The target is DNA-directed RNA polymerase subunit H from the DPANN group.

Target sequence: MVKKQIQIQDHVLLLKHKKLDDKALEGLLNKYNISPKQLPKVYKKDPALREIEDVKAGDIIEIERDSPTANKTKFYRVVVDG

Starting antibody Fv, with heavy (HC) and light (LC) chains each numbered sequentially: VH: EVQLQESGAELMKPGASVKISCKATGYNFTSYWMEWIKQRPGHSLEWIGEIFDGRGWKYYNEKVKGKVTFTADASSNTAYMQLSSLTSEDSAVYYCARWDDDYDYWGQGTTLTVSS VL: DIELTQSPATLSVTPGDSVSLSCRASQSVGKNLHWYQQKSHESPRLLIKYADELVSGIPSRFSGSGSGTDFTLSINSVETEDFGVYFCQQDGIRQDTFGGGTKLDIK

Co-folded model of the target and the binder:
């Protein structure tokens, strides 16, 4: 329990979040044949988004693990008002 | 309180166009998806499409190609759905809705009757 | 398009009976399957979200189960206010679709 919680905390602190621009978003939607509504959601006030300026509903957040020991996978979330 | 108020019943002739409104109160509709749903008498619900006005996103069911157009007026917090080239197949109740993870909100429905 | 097949089309029961309604998806939708109730002359109302999560304010006699392609809505001890039509809906894969509905009638 404690080791698992410590592991989760460390991985969260290593996650990089940024807004995805519209060109990259179009590429993502075409790649997966989805609309933005079908992306997993993140609330605008989520603490993970504190460092991103001017987050608005409808913004797409790219999440990437920035760690030498983790897979370099990217995740995407659509911002919603809460 | 979140509420969606639709425009009143419409009686139309084939070939005409109609514009159904959905006024949102209690929230800023430009920051949420709005869904449009059709229900013919005695039939199931059919998803027409959705709009996210804050990004200008509009997505339509393939089955409504060229029949349906979504617009919105942010200043009046109102969404619109226009149906063109009406046929008897368009006779239905039309709902606007907002689907959240926690709760759903529906308009009261607009009955459209298309008769020759 | 994902097809959702609901069965039975009509189910006649006496108040106090327990019932199960089926929804089958033509391909997996994971847990992105939701249940709505529609009473005569009313807008639909969400009952169950994400296959098995009861919506706040919905009586606990309603429950949902399943994932992937096979889903069930259960009503334990049906009350007279429960009669109406029940729809399943998926939003996990483009485009949103609804099942054909199950009408719950009084016997």
């Amino acid at each position: 329990m404690v080791k698992k919680q410590i592991q989760i905390q460390d991985h969260v602190l290593l996650l990089k979040h940024k807004k995805l621009d519209d060109k990259a978003l179009e590429g993502l939607l075409n790649k997966y044949n989805i609309s933005p509504k079908q992306l997993p959601k993140v609330y605008k006030k989520d603490p993970a988004l504190r460092e991103i300026e001017d987050v608005k509903a409808g913004d797409i957040i790219e999440i990437e693990r920035d760690s030498p020991t983790a897979n370099k996978t990217k995740f995407y979330r659509v911002v919603v008002d809460g | 309180e979140v509420q969606l108020q639709e425009s009143g019943a419409e009686l139309m002739k084939p070939g005409a166009s109609v514009k159904i409104s959905c006024k949102a109160t209690g929230y800023n509709f430009t920051s949420y998806w709005m869904e449009w749903i059709k229900q013919r008498p005695g039939h199931s619900l059919e998803w027409i499409g959705e709009i996210f006005d804050g990004r200008g996103w509009k997505y339509y069911n393939e089955k409504v190609k060229g029949k349906v157009t979504f617009t919105a007026d942010a200043s009046s917090n109102t969404a619109y759905m226009q149906l063109s080239s009406l046929t008897s197949e368009d006779s239905a109740v039309y709902y606007c809705a907002r689907w959240d993870d926690d709760y759903d909100y529906w308009g009261q429905g607009t009955t459209l009757t298309v008769s020759s | 398009d994902i097809e959702l097949t609901q069965s039975p089309a009509t189910l006649s029961v006496t108040p106090g009976d327990s019932v199960s309604l089926s929804c089958r998806a033509s391909q997996s939708v994971g847990k992105n399957l939701h249940w709505y109730q529609q009473k005569s002359h009313e807008s639909p109302r969400l009952l169950i979200k994400y296959a098995d999560e009861l919506v706040s304010g919905i009586p606990s006699r309603f429950s949902g189960s399943g994932s992937g392609t096979d889903f069930t809505l259960s009503i334990n001890s049906v009350e007279t206010e429960d009669f109406g039509v029940y729809f399943c809906q998926q939003d996990g894969i483009r485009q949103d679709t609804f099942g054909g509905g199950t009408k719950l009638d009084i016997k």

Every structure and every effect on binding described here comes from computation, not experiment.

The HC W33F mutant, in CDR-H1, is predicted to bind about as tightly as the starting design, which remains the current lead. HC Phe33 packs against target Pro36 and Lys37 just as the tryptophan does, although HC Trp57 loses touch with target Gly58. A single aromatic ring appears sufficient here.

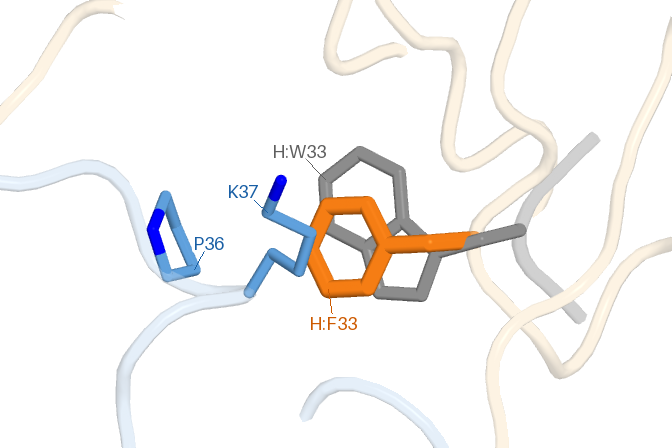
HC W33F is shown with target Pro36 and Lys37, with the old side chain in gray, the new one in orange and target residues in blue. Only one of the repeated predictions is pictured each time, with dashes for its possible hydrogen bonds; the text counts only contacts that most of the models share.

Combining HC Y32L with HC W33Q has a negative predicted effect. In the current lead, HC Tyr32 only grazes target Asp81, whereas HC Trp33 lies against target Pro36 and Lys37. The mutant cannot be placed reliably on the target. Losing the ring at HC position 33 is a plausible cause, but the two replacements are not separated.

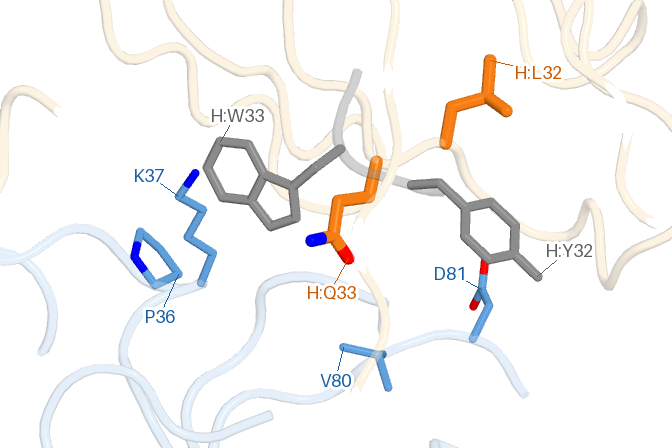
HC Y32L and W33Q are shown with target Pro36, Lys37, Val80 and Asp81.

In CDR-H2, HC F52L together with HC Y59W underperforms in silico. HC Phe52 normally covers target Ala57 and Gly58, while HC Tyr59 rests on target Ser35 and Pro36. No dependable complex emerges, so it is unclear whether the missing flat face at one site or the added bulk at the other is responsible.

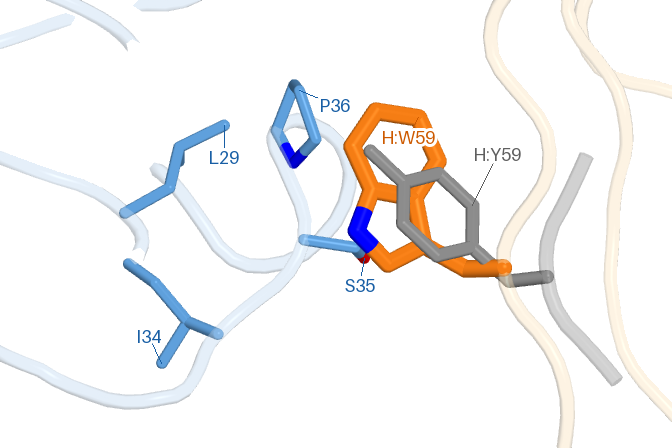
HC Y59W is shown with target Leu29, Ile34, Ser35 and Pro36.

The mutant carrying HC F52E and HC D101S comes out behind in the prediction. It removes a charge from CDR-H3, where HC Asp101 just reaches target Lys41, and puts one where a ring covered target Ala57 and Gly58. Its pose is uncertain, but these two small residues offer a carboxylate no compensating charge.

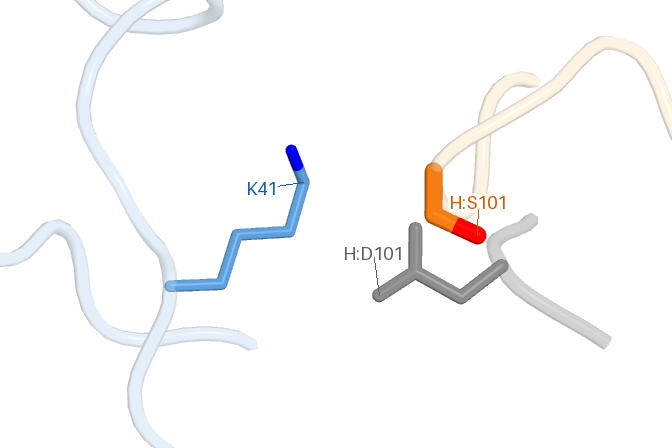
HC D101S is shown with target Lys41, with the mutant overlaid on the earlier design's pose.

HC W57Y, in CDR-H2, leaves predicted binding essentially unchanged and is not kept. The tyrosine retains the tryptophan's packing on target Leu25, Pro36 and Gly58, gives up target Ile60, and adds a hydrogen bond to the backbone of target Gly58. Nearby, HC Arg55 gains a salt bridge to target Asp59. The polar gains may simply offset the smaller ring.

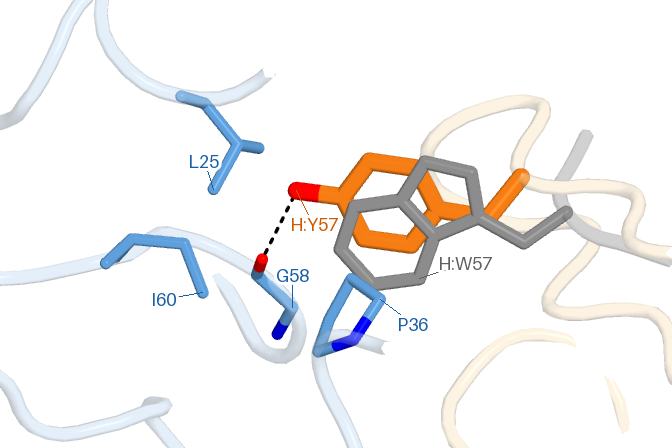
HC W57Y is shown with target Leu25, Pro36, Gly58 and Ile60.

With HC F52L and LC G92A, the antibody is predicted to bind more weakly. LC Gly92, in CDR-L3, has only marginal contact with target Gln38, and the mutant's binding mode is unresolved. Both mutants containing HC Leu52 have now fallen behind, which suggests, without isolating the cause, that a branched side chain covers target Ala57 and Gly58 less well than a ring.

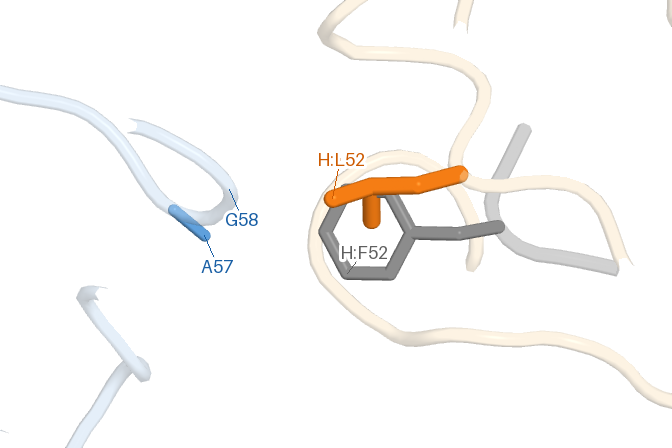
HC F52L is shown with target Ala57 and Gly58.

For HC F52Q paired with HC R55K, the predicted effect is negative. In the current lead, HC Arg55 of CDR-H2 forms a salt bridge to target Asp22 and both packs on target Gly58 and hydrogen-bonds to its backbone. The model gives no trustworthy arrangement for the mutant. Lysine preserves the charge, so suspicion falls more on the lost ring of HC Phe52.

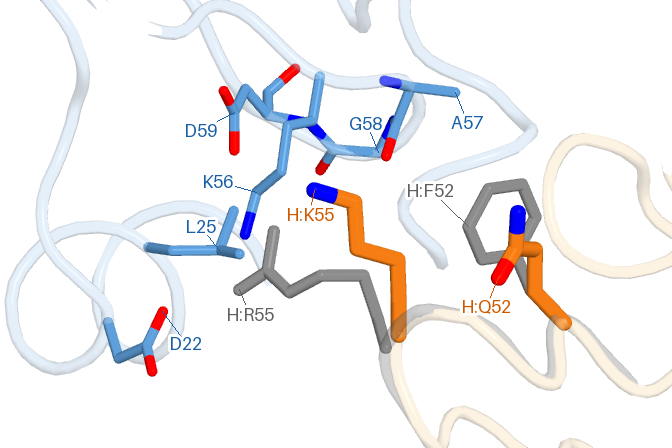
HC F52Q and R55K, overlaid on the earlier design's pose, are shown with target Asp22, Leu25 and Lys56 through Asp59.

HC R55Y alone comes out behind in the prediction. Its contacts cannot be assigned with confidence, but a neutral tyrosine cannot reproduce the salt bridge to target Asp22. With target Asp59 also close by, this position probably needs a positive charge.

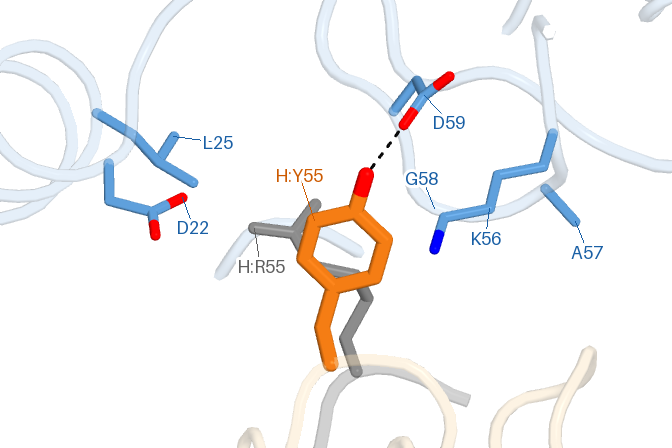
HC R55Y is shown with target Asp22, Leu25 and Lys56 through Asp59.

The CDR-H1 replacement HC S31R makes no appreciable difference in silico. The serine's hydrogen bond to target Asp81 gives way to packing and a salt bridge with the same residue. However, the arginine also approaches target Lys44, and repulsion between like charges may cancel the benefit.

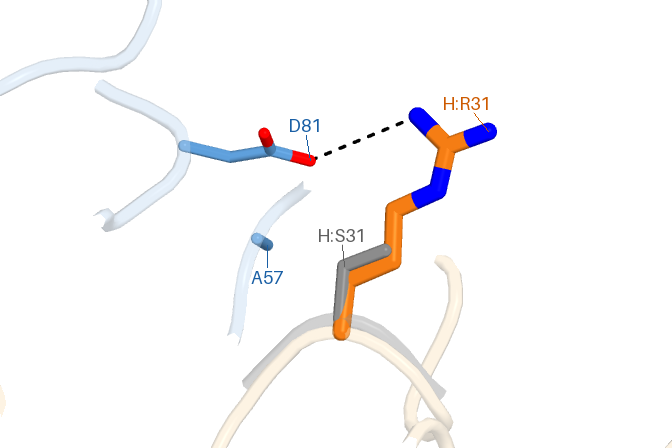
HC S31R is shown with target Ala57 and Asp81.

The HC E35L and HC E50L double mutant is predicted to bind more weakly. These glutamates, in CDR-H1 and CDR-H2, join LC Asp96 in forming salt bridges to target Lys37, and without them no convincing pose is found. Leucines would leave the lysine's charge poorly compensated, although the share of each replacement is unknown.

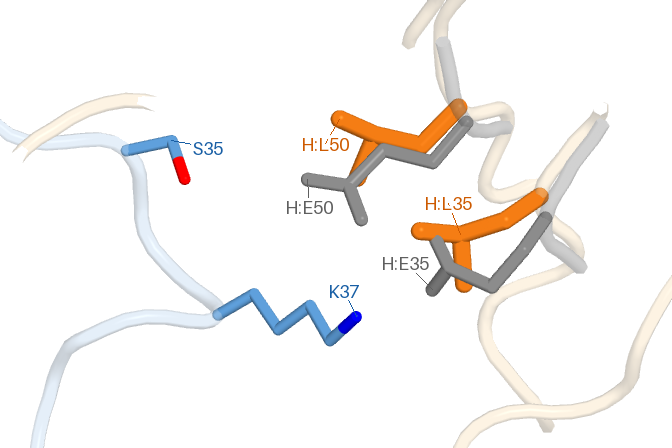
HC E35L and E50L are shown with target Ser35 and Lys37, with the mutant overlaid on the earlier design's pose.

HC F52Y with LC G92E comes out level with the current lead in the prediction and is set aside. HC Tyr52 still covers target Gly58 but no longer target Ala57, and LC Glu92 merely brushes target Ile34 and Gln38. LC Arg94 gains hydrogen bonds to the backbone of target Leu29 and Ile34. Among the mutants at HC position 52, only this aromatic one holds its ground, supporting a preference for a ring.

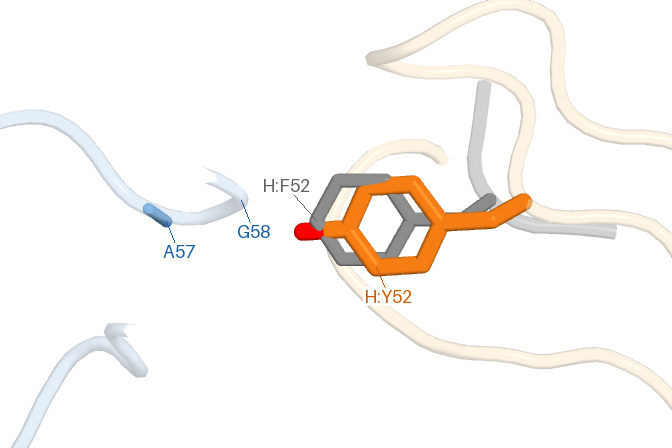
HC F52Y is shown with target Ala57 and Gly58.

On its own, HC Y59V underperforms in silico. The tyrosine lies across target Ser35 and Pro36, whereas the valine mutant has no well-defined position on the target. Aromatic faces pack well against proline, and a short, branched side chain probably cannot supply that surface.

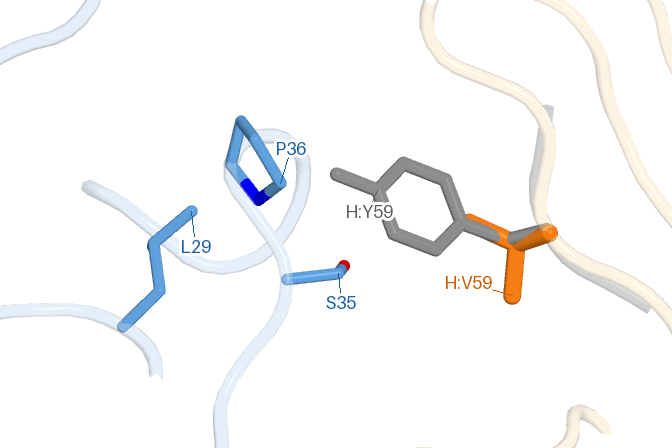
HC Y59V is shown with target Leu29, Ser35 and Pro36.

The predicted effect of LC R94Q, in CDR-L3, is negative. LC Arg94 hydrogen-bonds to Asn33 in a target loop, and the mutant's geometry is too uncertain to interpret. Glutamine can also donate hydrogen bonds, so the arginine's reach or charge may be what matters.

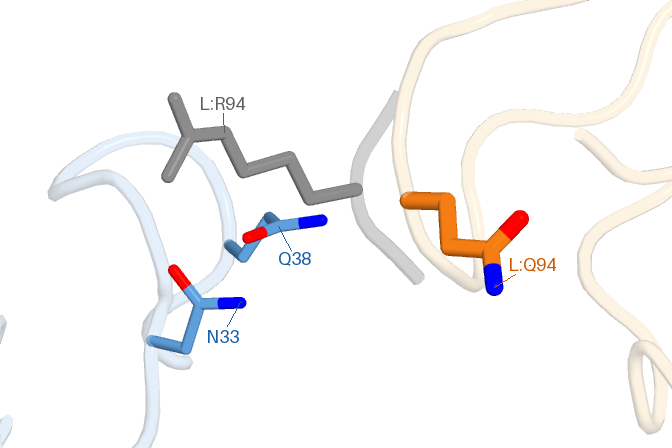
LC R94Q is shown with target Asn33 and Gln38.

HC D101E combined with LC R94E is predicted to bind more weakly. The first lengthens an acid near target Lys41, and the second reverses the charge facing target Asn33. No reliable complex is obtained. Since LC R94Q is unfavorable alone, losing the arginine could be enough to explain this result.

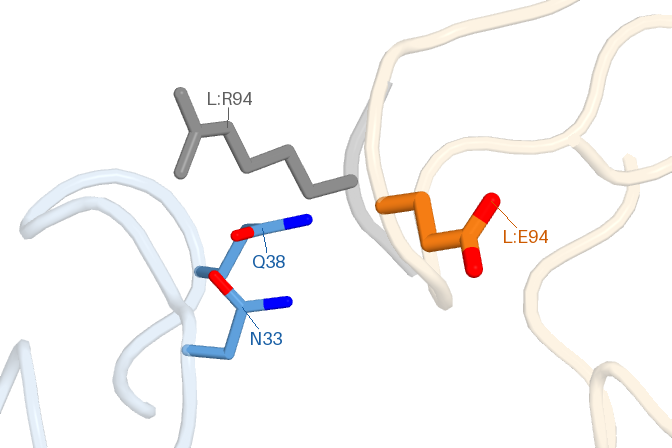
LC R94E is shown with target Asn33 and Gln38, with the mutant overlaid on the earlier design's pose.

The LC I93Q mutant, in CDR-L3, outperforms the starting design in silico and becomes the current lead. Where the isoleucine hardly meets target Gln38, LC Gln93 hydrogen-bonds to it through its own backbone. Neighboring LC Arg94 gains hydrogen bonds to target Asn30 and to the backbone of target Leu29 and Ile34. The benefit may therefore come from how the loop settles against this polar surface, more than from the new side chain directly.

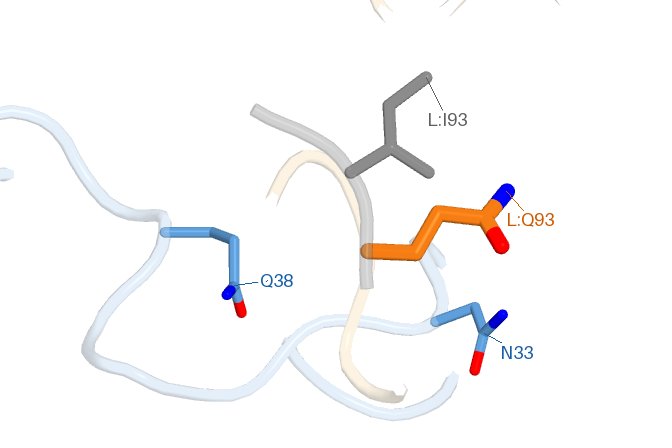
LC I93Q is shown with target Asn33 and Gln38.

Adding HC W57Y and LC G92A has a positive predicted effect, and both are carried forward. HC Tyr57 again trades packing on target Ile60 for a hydrogen bond to the backbone of target Gly58, and HC Arg55 again picks up target Asp59. LC Ala92, like the glycine, only skims target Ile34 and Gln38. Because HC W57Y alone was neutral earlier, the gain may depend on the alanine, perhaps through a stiffer loop, or on the presence of LC Gln93. The contacts do not settle which.

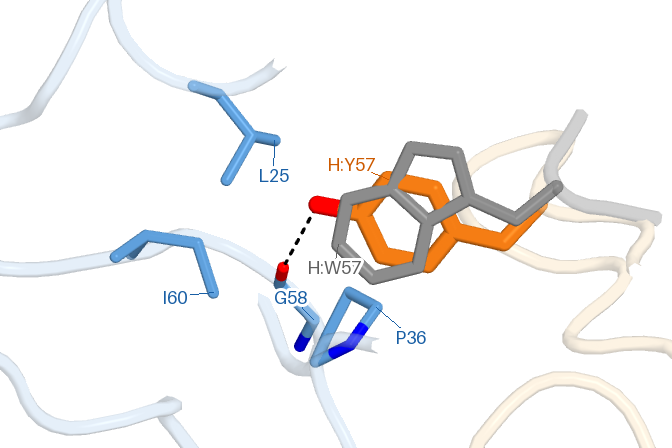
HC W57Y is shown with target Leu25, Pro36, Gly58 and Ile60.

HC R55K with LC N32K comes out ahead in the prediction and takes over as the current lead. HC Lys55 lets go of target Asp22 but keeps the salt bridge to target Asp59 and the packing on target Gly58. In CDR-L1, LC Lys32 reaches the backbone of target Gln38 with a hydrogen bond, where the shorter asparagine made no steady contact. Elsewhere, HC Tyr59 gains packing on target Leu29, and HC Trp99 on target Lys37. Neither replacement can be credited alone, but lysine is evidently tolerated at HC position 55 in this setting, with HC Phe52 intact.

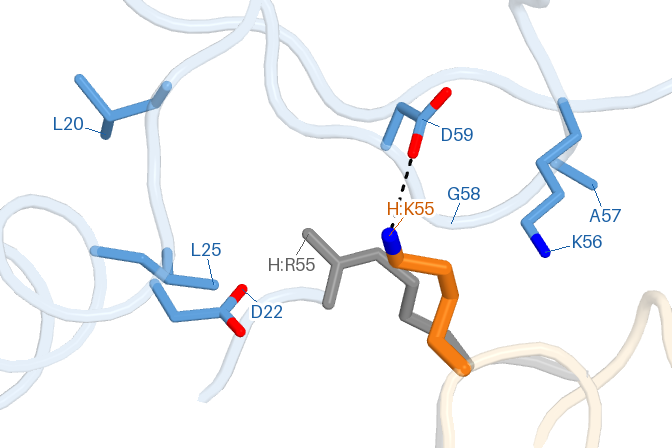
HC R55K is shown with target Leu20, Asp22, Leu25 and Lys56 through Asp59.

The mutant with HC Y59N and HC D101E underperforms the current lead in silico and is dropped. HC Asn59 scarcely reaches target Ser35, abandoning the tyrosine's packing on target Leu29 and Pro36. HC Glu101 touches target Lys41 but lacks the salt bridge that the aspartate has by now formed, and HC Asp100 loses its bridge to that lysine too. Both the lost packing and the lost charge pairing could contribute.

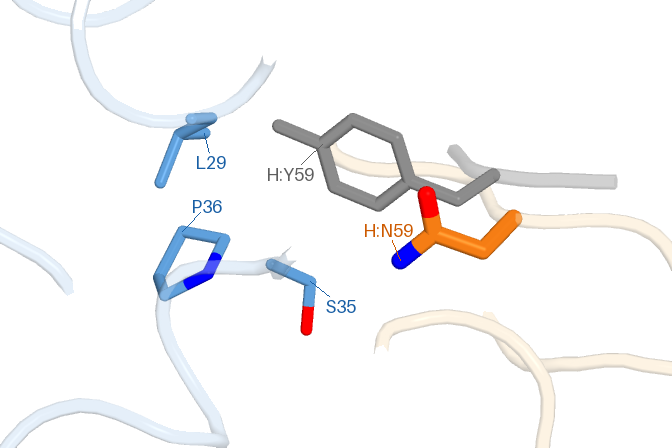
HC Y59N is shown with target Leu29, Ser35 and Pro36.

The best design overall carries HC R55K and W57Y with LC N32K, G92A and I93Q. It comes out far ahead of the starting design in the prediction, and its modelled interface is of moderate confidence.

Final sequence: VH: EVQLQESGAELMKPGASVKISCKATGYNFTSYWMEWIKQRPGHSLEWIGEIFDGKGYKYYNEKVKGKVTFTADASSNTAYMQLSSLTSEDSAVYYCARWDDDYDYWGQGTTLTVSS VL: DIELTQSPATLSVTPGDSVSLSCRASQSVGKKLHWYQQKSHESPRLLIKYADELVSGIPSRFSGSGSGTDFTLSINSVETEDFGVYFCQQDAQRQDTFGGGTKLDIK

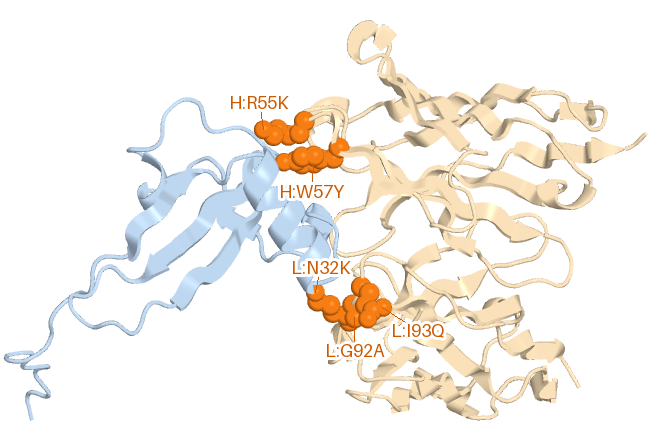
The whole final complex is shown with the target in pale blue, the binder in pale orange and side chains that differ from the start as orange spheres.

Against this target, the predictions favor an acidic pocket for target Lys37, built from HC Glu35, HC Glu50 and LC Asp96, with HC Asp100 and HC Asp101 pairing with target Lys41. They favor aromatic rings over target Pro36 and the Ala57–Gly58 stretch: tryptophan or phenylalanine at HC 33, phenylalanine or tyrosine at HC 52, tyrosine or tryptophan at HC 57, and tyrosine at HC 59. HC 55 is best kept positive, facing target Asp22 or Asp59.

On the light chain, the predictions favor hydrogen bonding. LC Arg94 engages the target from Leu29 to Ile34, while LC Lys32 and the backbone at LC Gln93 hold target Gln38. They disfavor exchanging the aromatic rings for aliphatic or polar side chains, making the pocket around target Lys37 hydrophobic, and removing the positive charge at HC 55 or LC 94.